# Minibinder substitutions against a Bacteroidales S24/S26 peptidase domain

The binder covers a surface of strands and loops, with aromatic, aliphatic and polar side chains, on a Peptidase S24/S26A/S26B/S26C domain-containing protein from Bacteroidales. It meets this surface with a short strand, the flanking loops, and helices 1 and 3.

Target sequence: MDIKDRLKEIRDYAKMGQTNFEKHTGISSGYFNKVKSSIGSDTILKIINKFPEINVDWLITGKGEMLKKTEAEKPSINYIHKGSPYYNVDFIGGFDLVLNDQTLNPDYYIDFAPFNKDGVVWCNLTGHSMEPELSNGDYIAMKEMTDPIEYLPYGEVYGFITNSYRTVKRMGKSDKDGFIRLIPTNKSPEYSDQDIPISMIRKVYAVLGSMHRLF

Starting binder: SSLYSVYLPETEDHRIVVRLLRKHKRILRRKGKEATDEVARELAEELRSKGIPEKLISQAVENLRDVYAQ

Co-folded model of the target and the binder:
């Protein structure tokens, strides 16, 4: 892959034709037709000024990836508003009808790019009912679902808040109208499917993912 | 859903900050909004006595002040 091919990759990434790309970056008209084996430093600067995410070493040499690696690919902890909020709330067991102070005010924020989206929250997973899919002690990233439960896909993992408990299960179809089935991933005999009435459910969160906690 | 084979870096400083932040938020909620400056000062002094870097202390104090901010 030569420098001309790499310039075309940037253009394709930007979803621009040659003329629009030249106007956007300030590269001289017809540059793509004239470029051969080298690229001037002033042309490089024009490109990266408009596309700072481009890996300059790749553009010059062809080695590596077109896009820079970001520091945000590793999770980090912030006590100020950077990342998605973490609440010290467990999704298993116990009667808890009222959000406590920690639910309304997060302990800290977890900055992890796949989950830094509006409405995403981090909580604790406790218990073994979702093993090996989700492990006891994991951080779980969730987003509150505002749609009625009948519009939510079956077969996905959700966090449910009821009058009696908070739990994480796979949602399945119940044989009873007005019910859903809570399905543990762990098939050990002590874990079984449970049908619950939809009227019991106060909130539903989609479980977007998880990460391990060091112990 | 996605499972990531990564770990959150929970340092000793982080454990101290979280513990003392939770403690002082409980104190602040009991005393009320008017005690915010007093409790924030106490949190900062206690974190400093534990050797917590000033950058983290500043962030922890800002976090505490958010109890009544919105």
């Amino acid at each position: 892959m030569d420098i001309k091919d790499r310039l075309k990759e940037i253009r394709d990434y930007a979803k621009m034709g040659q003329t629009n790309f030249e106007k956007h970056t300030g590269i001289s008209s017809g540059y793509f037709n004239k470029v051969k084996s080298s690229i001037g430093s002033d042309t490089i600067l024009k490109i990266i000024n408009k596309f700072p995410e481009i890996n300059v070493d790749w553009l010059i040499t062809g080695k590596g990836e077109m896009l820079k690696k970001t520091e945000a690919e590793k999770p980090s902890i912030n006590y100020i508003h950077k990342g998605s909020p973490y609440y010290n709330v467990d999704f298993i067991g116990g009667f808890d009808l009222v959000l406590n102070d920690q639910t309304l005010n997060p302990d800290y924020y977890i900055d992890f790019a796949p989950f830094n989206k509006d409405g995403v929250v981090w909580c604790n997973l406790t218990g073994h009912s979702m093993e090996p899919e989700l492990s006891n002690g994991d951080y779980i990233a969730m987003k509150e679902m505002t749609d009625p439960i009948e519009y939510l896909p079956y077969g996905e993992v959700y966090g449910f808040i009821t009058n009696s408990y908070r739990t994480v299960k796979r949602m399945g179809k119940s044989d009873k109208d007005g019910f859903i089935r809570l399905i543990p991933t762990n098939k050990s005999p002590e874990y079984s499917d449970q049908d619950i009435p939809i009227s019991m459910i106060r909130k539903v969160y989609a479980v977007l993912g998880s990460m391990h906690r060091l112990f | 859903s996605s499972l990531y084979s990564v770990y959150l870096p929970e340092t000793e400083d982080h454990r101290i900050v979280v513990r003392l932040l939770r403690k002082h938020k409980r104190i602040l909620r009991r005393k009320g909004k008017e005690a915010t400056d007093e409790v924030a000062r106490e949190l900062a002094e206690e974190l400093r006595s534990k050797g917590i870097p000033e950058k983290l202390i500043s962030q922890a104090v800002e976090n505490l002040r958010d109890v009544y901010a919105q």

All structures and binding effects here are computed, not measured. Each step is compared with the baseline, the best design so far, and substitutions carry forward only where stated.

## The helices facing target Y79, I80 and D107

Step 1 is R22K in helix 1, where the arginine touches target N88 and forms a salt bridge with D107. The variant is predicted to bind much more weakly. Lysine keeps the salt bridge but loses N88, and binder K25 and N63 lose hydrogen bonds to the target backbone. Arginine's broad tip probably supplies more than charge.

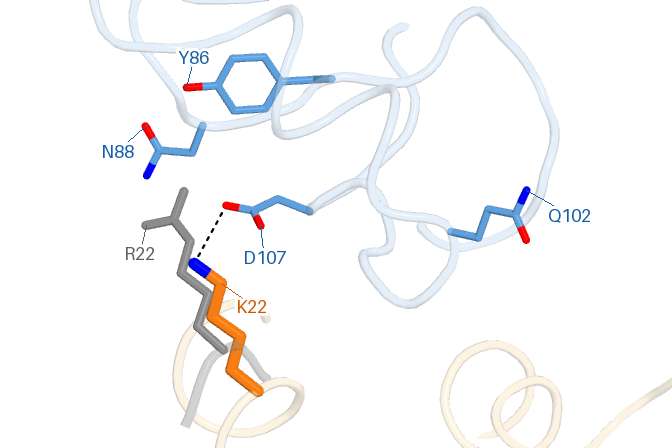
R22K, with the old side chain gray, the new one orange, and target Y86, N88, Q102 and D107 blue. In every panel, a dashed line is a polar contact in that particular model; the text follows the consensus of the predictions, so the two can differ.

Step 2, L21N, changes a helix 1 leucine that only grazes target Y79 and D107. This is expected to reduce affinity greatly, and no reliable binding pose emerges. Such light contacts explain little, though asparagine may support the helix less well.

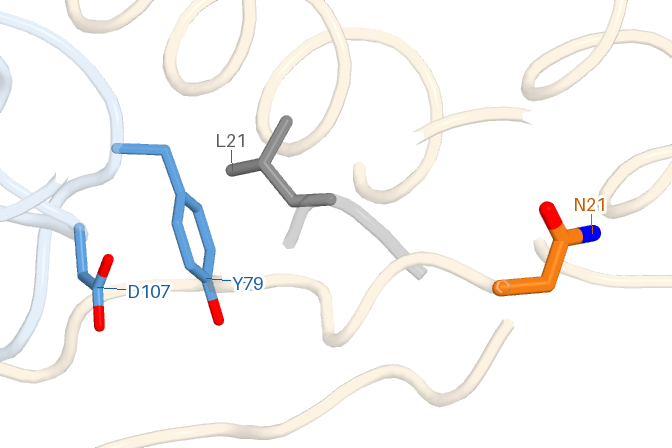
L21N overlaid on the baseline pose, near target Y79 and D107.

In helix 3, binder N63 rests against target Y79 and hydrogen-bonds to the backbone of Y79 and D107. With N63R, step 3, predicted binding is far weaker. The binder cannot be placed with confidence, perhaps because arginine is too long to bridge those backbone groups.

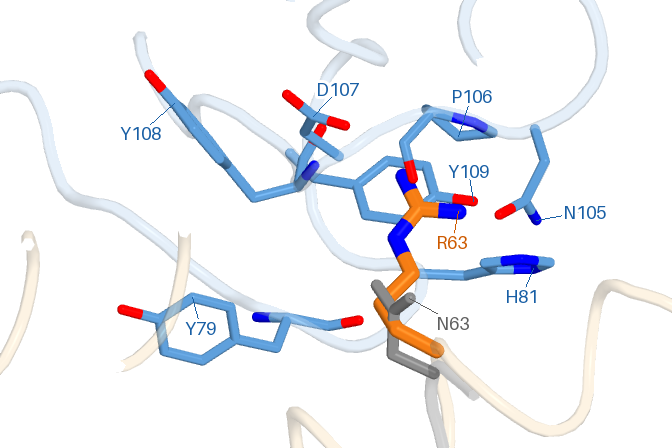
N63R overlaid on the baseline pose, near target Y79, H81 and N105 through Y109.

Step 4 makes Q59E, at a helix 3 glutamine touching target Y79 and I80. Predicted affinity is essentially unchanged. Glutamate keeps only I80, suggesting that the Y79 contact is dispensable here.

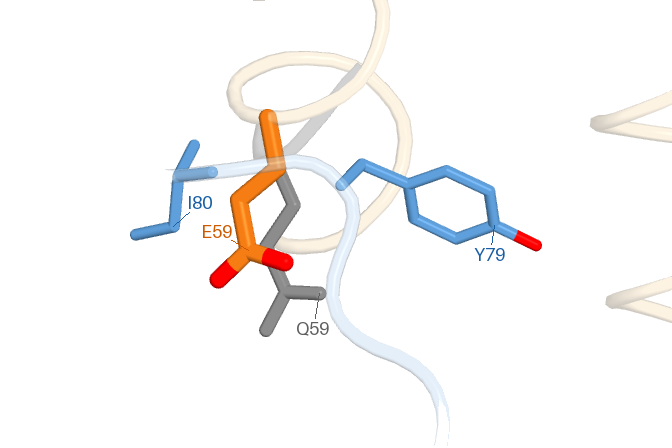
Q59E beside target Y79 and I80.

## The strand and the start of helix 1

Step 5 combines Y7E and H14E. Binder Y7, in the strand, lies against target H212, R213 and L214, while binder H14 touches target I77, Y79 and Y108 and hydrogen-bonds to Y79. The pair is expected to reduce affinity sharply. There is no dependable pose, and neither substitution can be blamed alone.

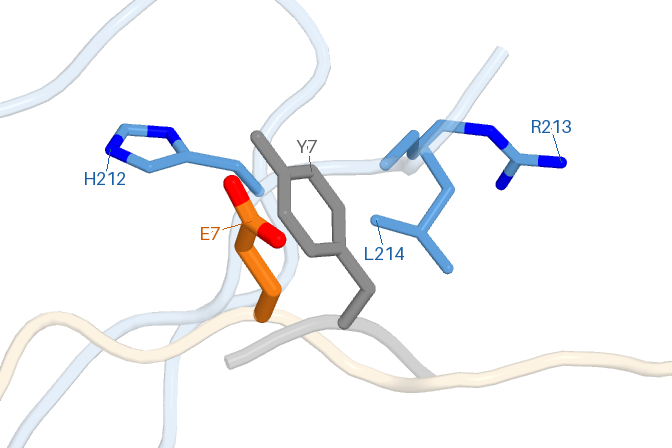
Y7E with target H212, R213 and L214.

Step 6 replaces the same histidine alone, as H14D. This design is predicted to bind more tightly and becomes the baseline. Aspartate retains target I77 and the Y79 hydrogen bond, while binder L8, E10 and R15 gain contacts with target Y108, I77 and F215, respectively. A shorter side chain may let its neighbors settle closer.

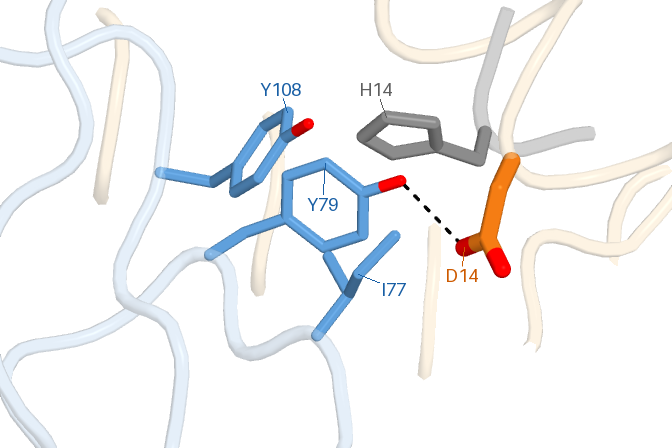
H14D among target I77, Y79 and Y108.

## The N-terminal segment and the helical face

Step 7 pairs S1Y, at a serine with no lasting target contact, with N63V, at the backbone-bridging asparagine. Much weaker binding is predicted, with no trustworthy pose. Valine's side chain cannot hydrogen-bond, a plausible cause, although S1Y may contribute.

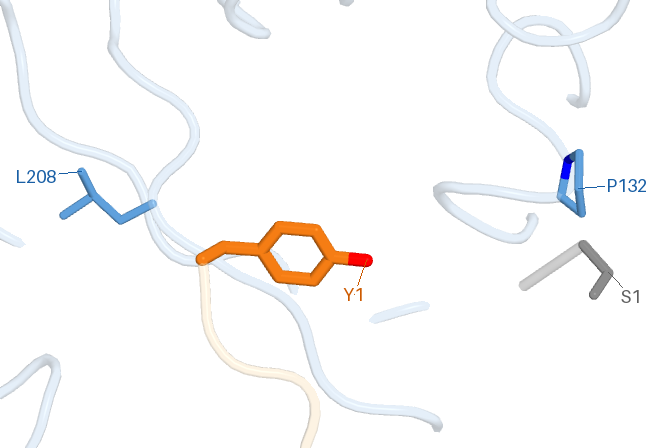
S1Y overlaid on the baseline pose, near target P132 and L208.

Step 8 makes S2K, at another serine without a steady partner, and N63Q, at the same bridge. Together they are expected to reduce affinity. Lysine gains a salt bridge to target E156 and a hydrogen bond to the V207 backbone, but glutamine keeps only the bond to target Y79. Its extra length may spoil the bridge.

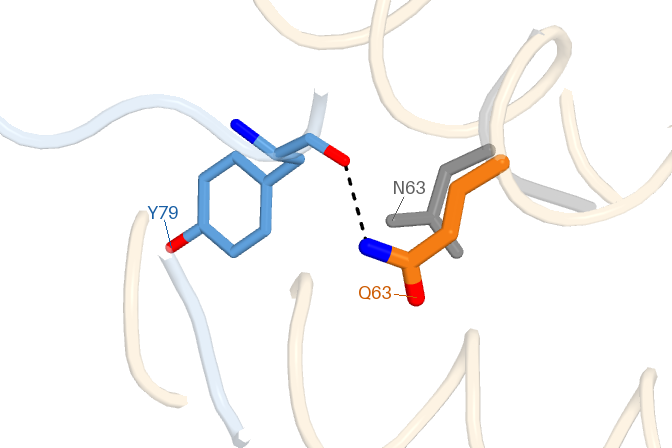
N63Q beside target Y79, with the baseline binder overlaid on the new pose.

Step 9 is L8Y with E62S. The loop leucine nestles among target I77, Y108, I110, Y139 and M211, and the helix 3 glutamate touches target I80. The variant is predicted to bind more weakly. Tyrosine adds hydrogen bonds to target Y108 and, through its backbone, H212, but loses I110, and serine hardly reaches I80. Lost packing at either site could outweigh the new bonds.

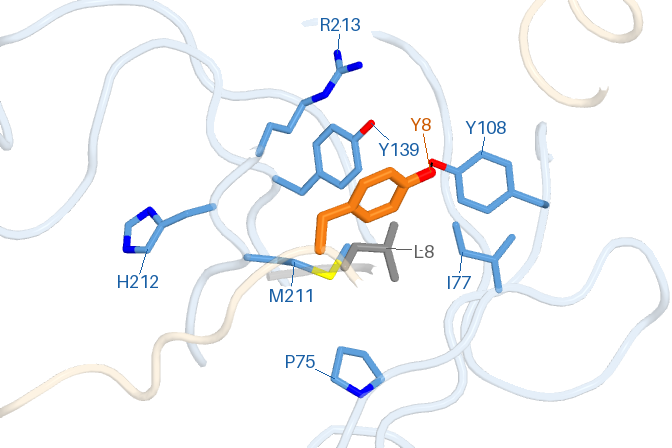
L8Y among target residues including I77, Y108, Y139, M211 and H212.

Step 10 combines Y7I, at the tyrosine spanning target H212 through L214, with L21Y, at a leucine now touching target Y79. A large reduction in affinity is expected. Isoleucine keeps only L214, while the new tyrosine meets target D107 and hydrogen-bonds to N105. Either the smaller strand contact or the added bulk on the helix could be responsible.

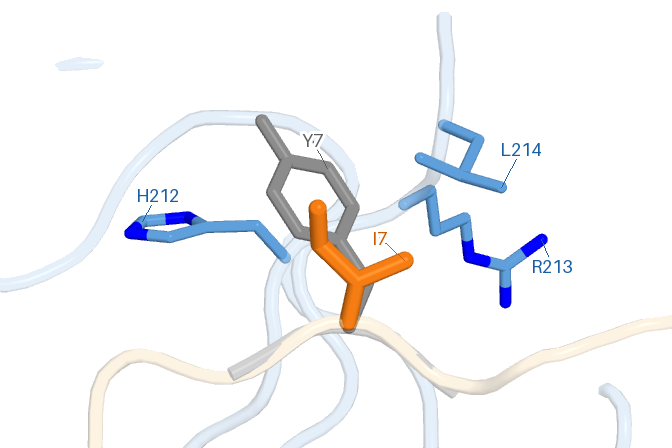
Y7I against target H212, R213 and L214.

Step 11, N63M, changes only the asparagine linking target Y79 and D107. This binder is predicted to bind far more weakly. Methionine touches target Y79 and P106 through Y109 but forms no hydrogen bonds, so broader contact apparently cannot replace the polar bridge.

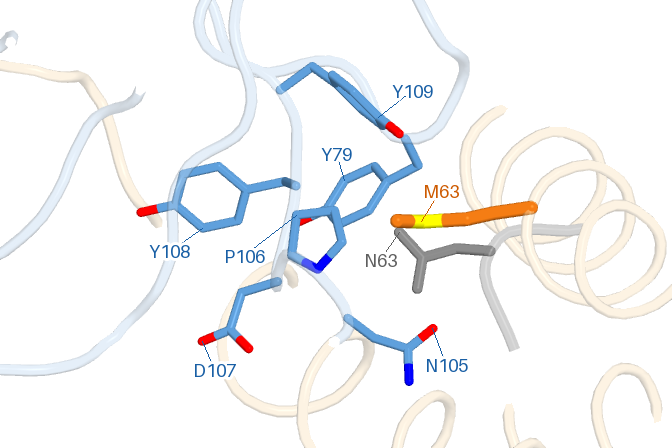
N63M with target Y79 and N105 through Y109.

Step 12 is S5N, at a strand serine that just brushes target H212. Predicted binding stays about the same. Asparagine makes equally faint contact, which probably explains the indifference.

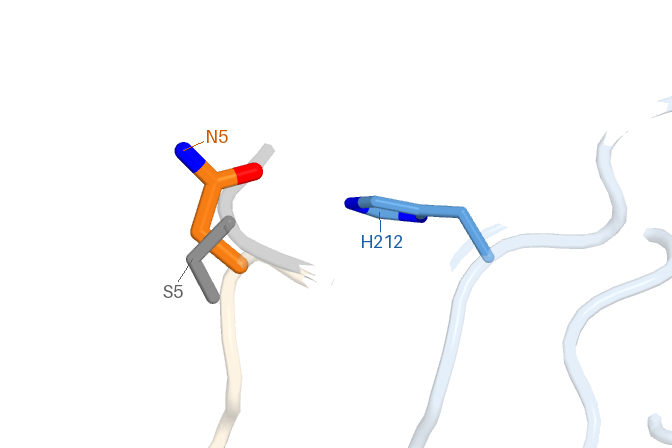
S5N next to target H212.

Step 13 joins S2E, at the unengaged serine, with Y7G, at the tyrosine covering target H212 through L214. Weaker binding is predicted. Glutamate pairs its backbone with target L208, but glycine only skims the surface, and binder N63 loses its bond to target D107. Losing the ring may loosen the interface, though the two effects are not separated.

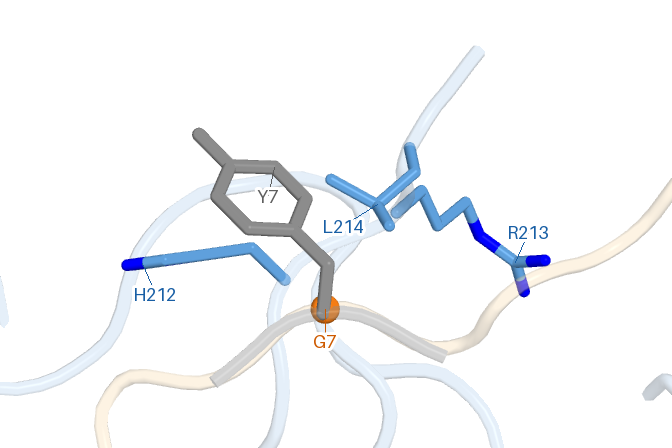
Y7G beside target H212, R213 and L214.

Step 14 makes N63Y at the bridge between target Y79 and D107. It is expected to reduce affinity. Tyrosine contacts target Y79 and Y109 and hydrogen-bonds to the P106 backbone, which seems to compensate only partly for the original bonds.

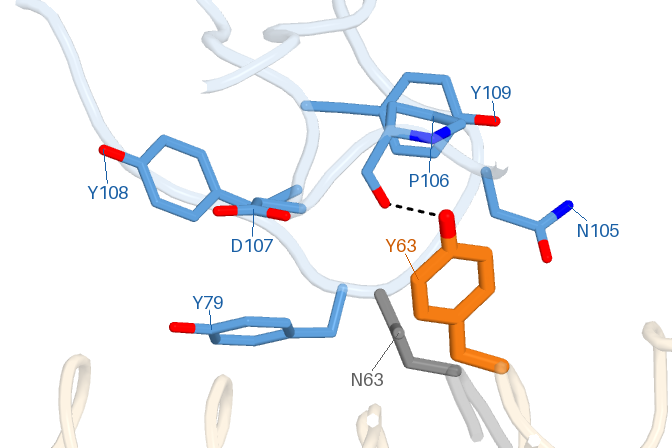
N63Y with target Y79 and N105 through Y109.

Step 15, Q59I, replaces a glutamine that now touches only target I80. Predicted binding weakens greatly, and the pose becomes uncertain. Since glutamate is tolerated, this site may prefer a flexible polar side chain to a branched hydrophobic one.

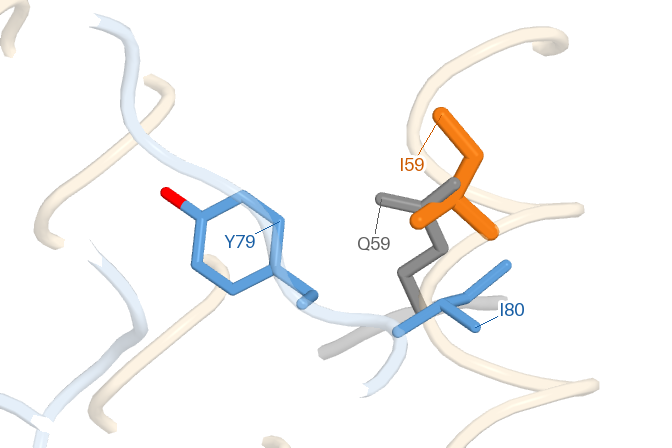
Q59I near target Y79 and I80.

## The strand along target S210 to L214

Step 16 is V6G. The valine touches target P75, F112 and M211, and its backbone hydrogen-bonds with H212. The substitution is expected to enhance affinity and joins the baseline. Glycine gives up the side-chain contacts but pairs with the backbones of both target S210 and H212, and binder Y4 gains target M211. Removing bulk likely lets the strands pair more fully.

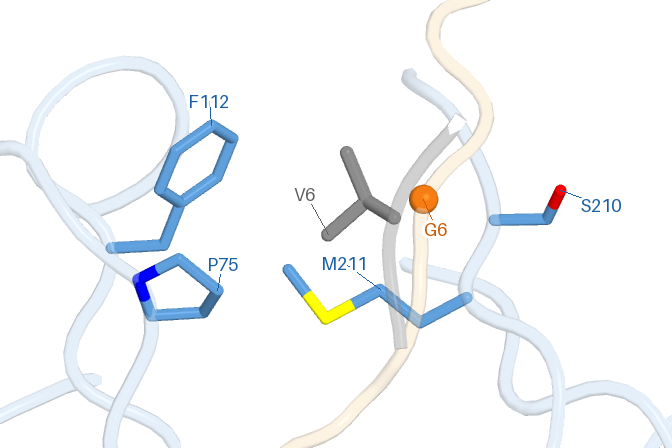
V6G with target P75, F112, S210 and M211.

Step 17 combines Y7E and E10I. In this baseline the tyrosine touches target H212 and L214, and the loop glutamate touches target I77. The design is predicted to bind more tightly, and both substitutions are kept. Binder E7 retains target L214, the isoleucine only brushes target Y108 and Y139, and binder L8 gains target P75 and S76. The loop may sit better, but neither substitution earns the credit alone. The contrast with step 5 casts suspicion on H14E, although the backgrounds differ.

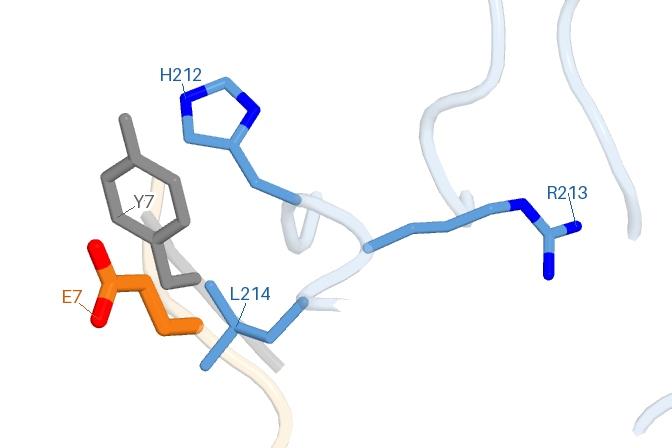
Y7E alongside target H212, R213 and L214.

## The whole interface

The best design carries V6G, Y7E, E10I and H14D. It has a confidently modelled interface and is predicted to bind far more tightly than the starting binder.

Final binder: SSLYSGELPITEDDRIVVRLLRKHKRILRRKGKEATDEVARELAEELRSKGIPEKLISQAVENLRDVYAQ

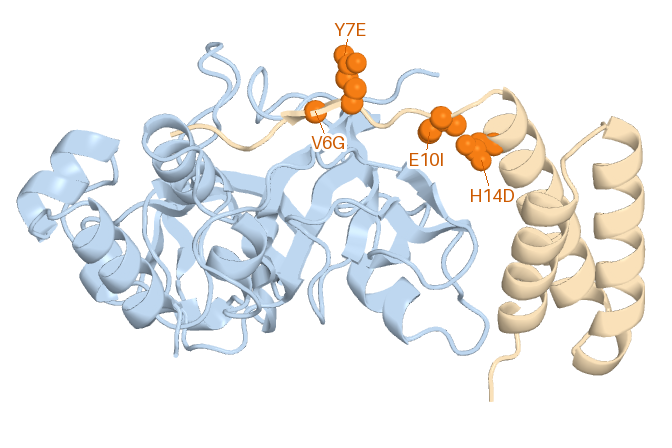
The final complex, with the target pale blue, the binder pale orange, and side chains that differ from the start as orange spheres.

Along the strand, the predictions favor glycine at binder position 6, paired with the backbone of target S210 and H212. On either side, binder L3, Y4 and L8 supply hydrophobic contact. Glutamate at 7 and isoleucine at 10 are favored as a pair, and position 5 accepts serine or asparagine.

On the helices, the predictions favor a precise polar fit around target Y79 and D107: a short aspartate at binder position 14, arginine at 22, and asparagine at 63 to bridge the target backbone. They also favor keeping leucine at 21 and glutamine or glutamate at 59. They argue against lysine at 22, asparagine at 21, isoleucine at 59, and trading the hydrogen bonds of binder N63 for a larger contact area.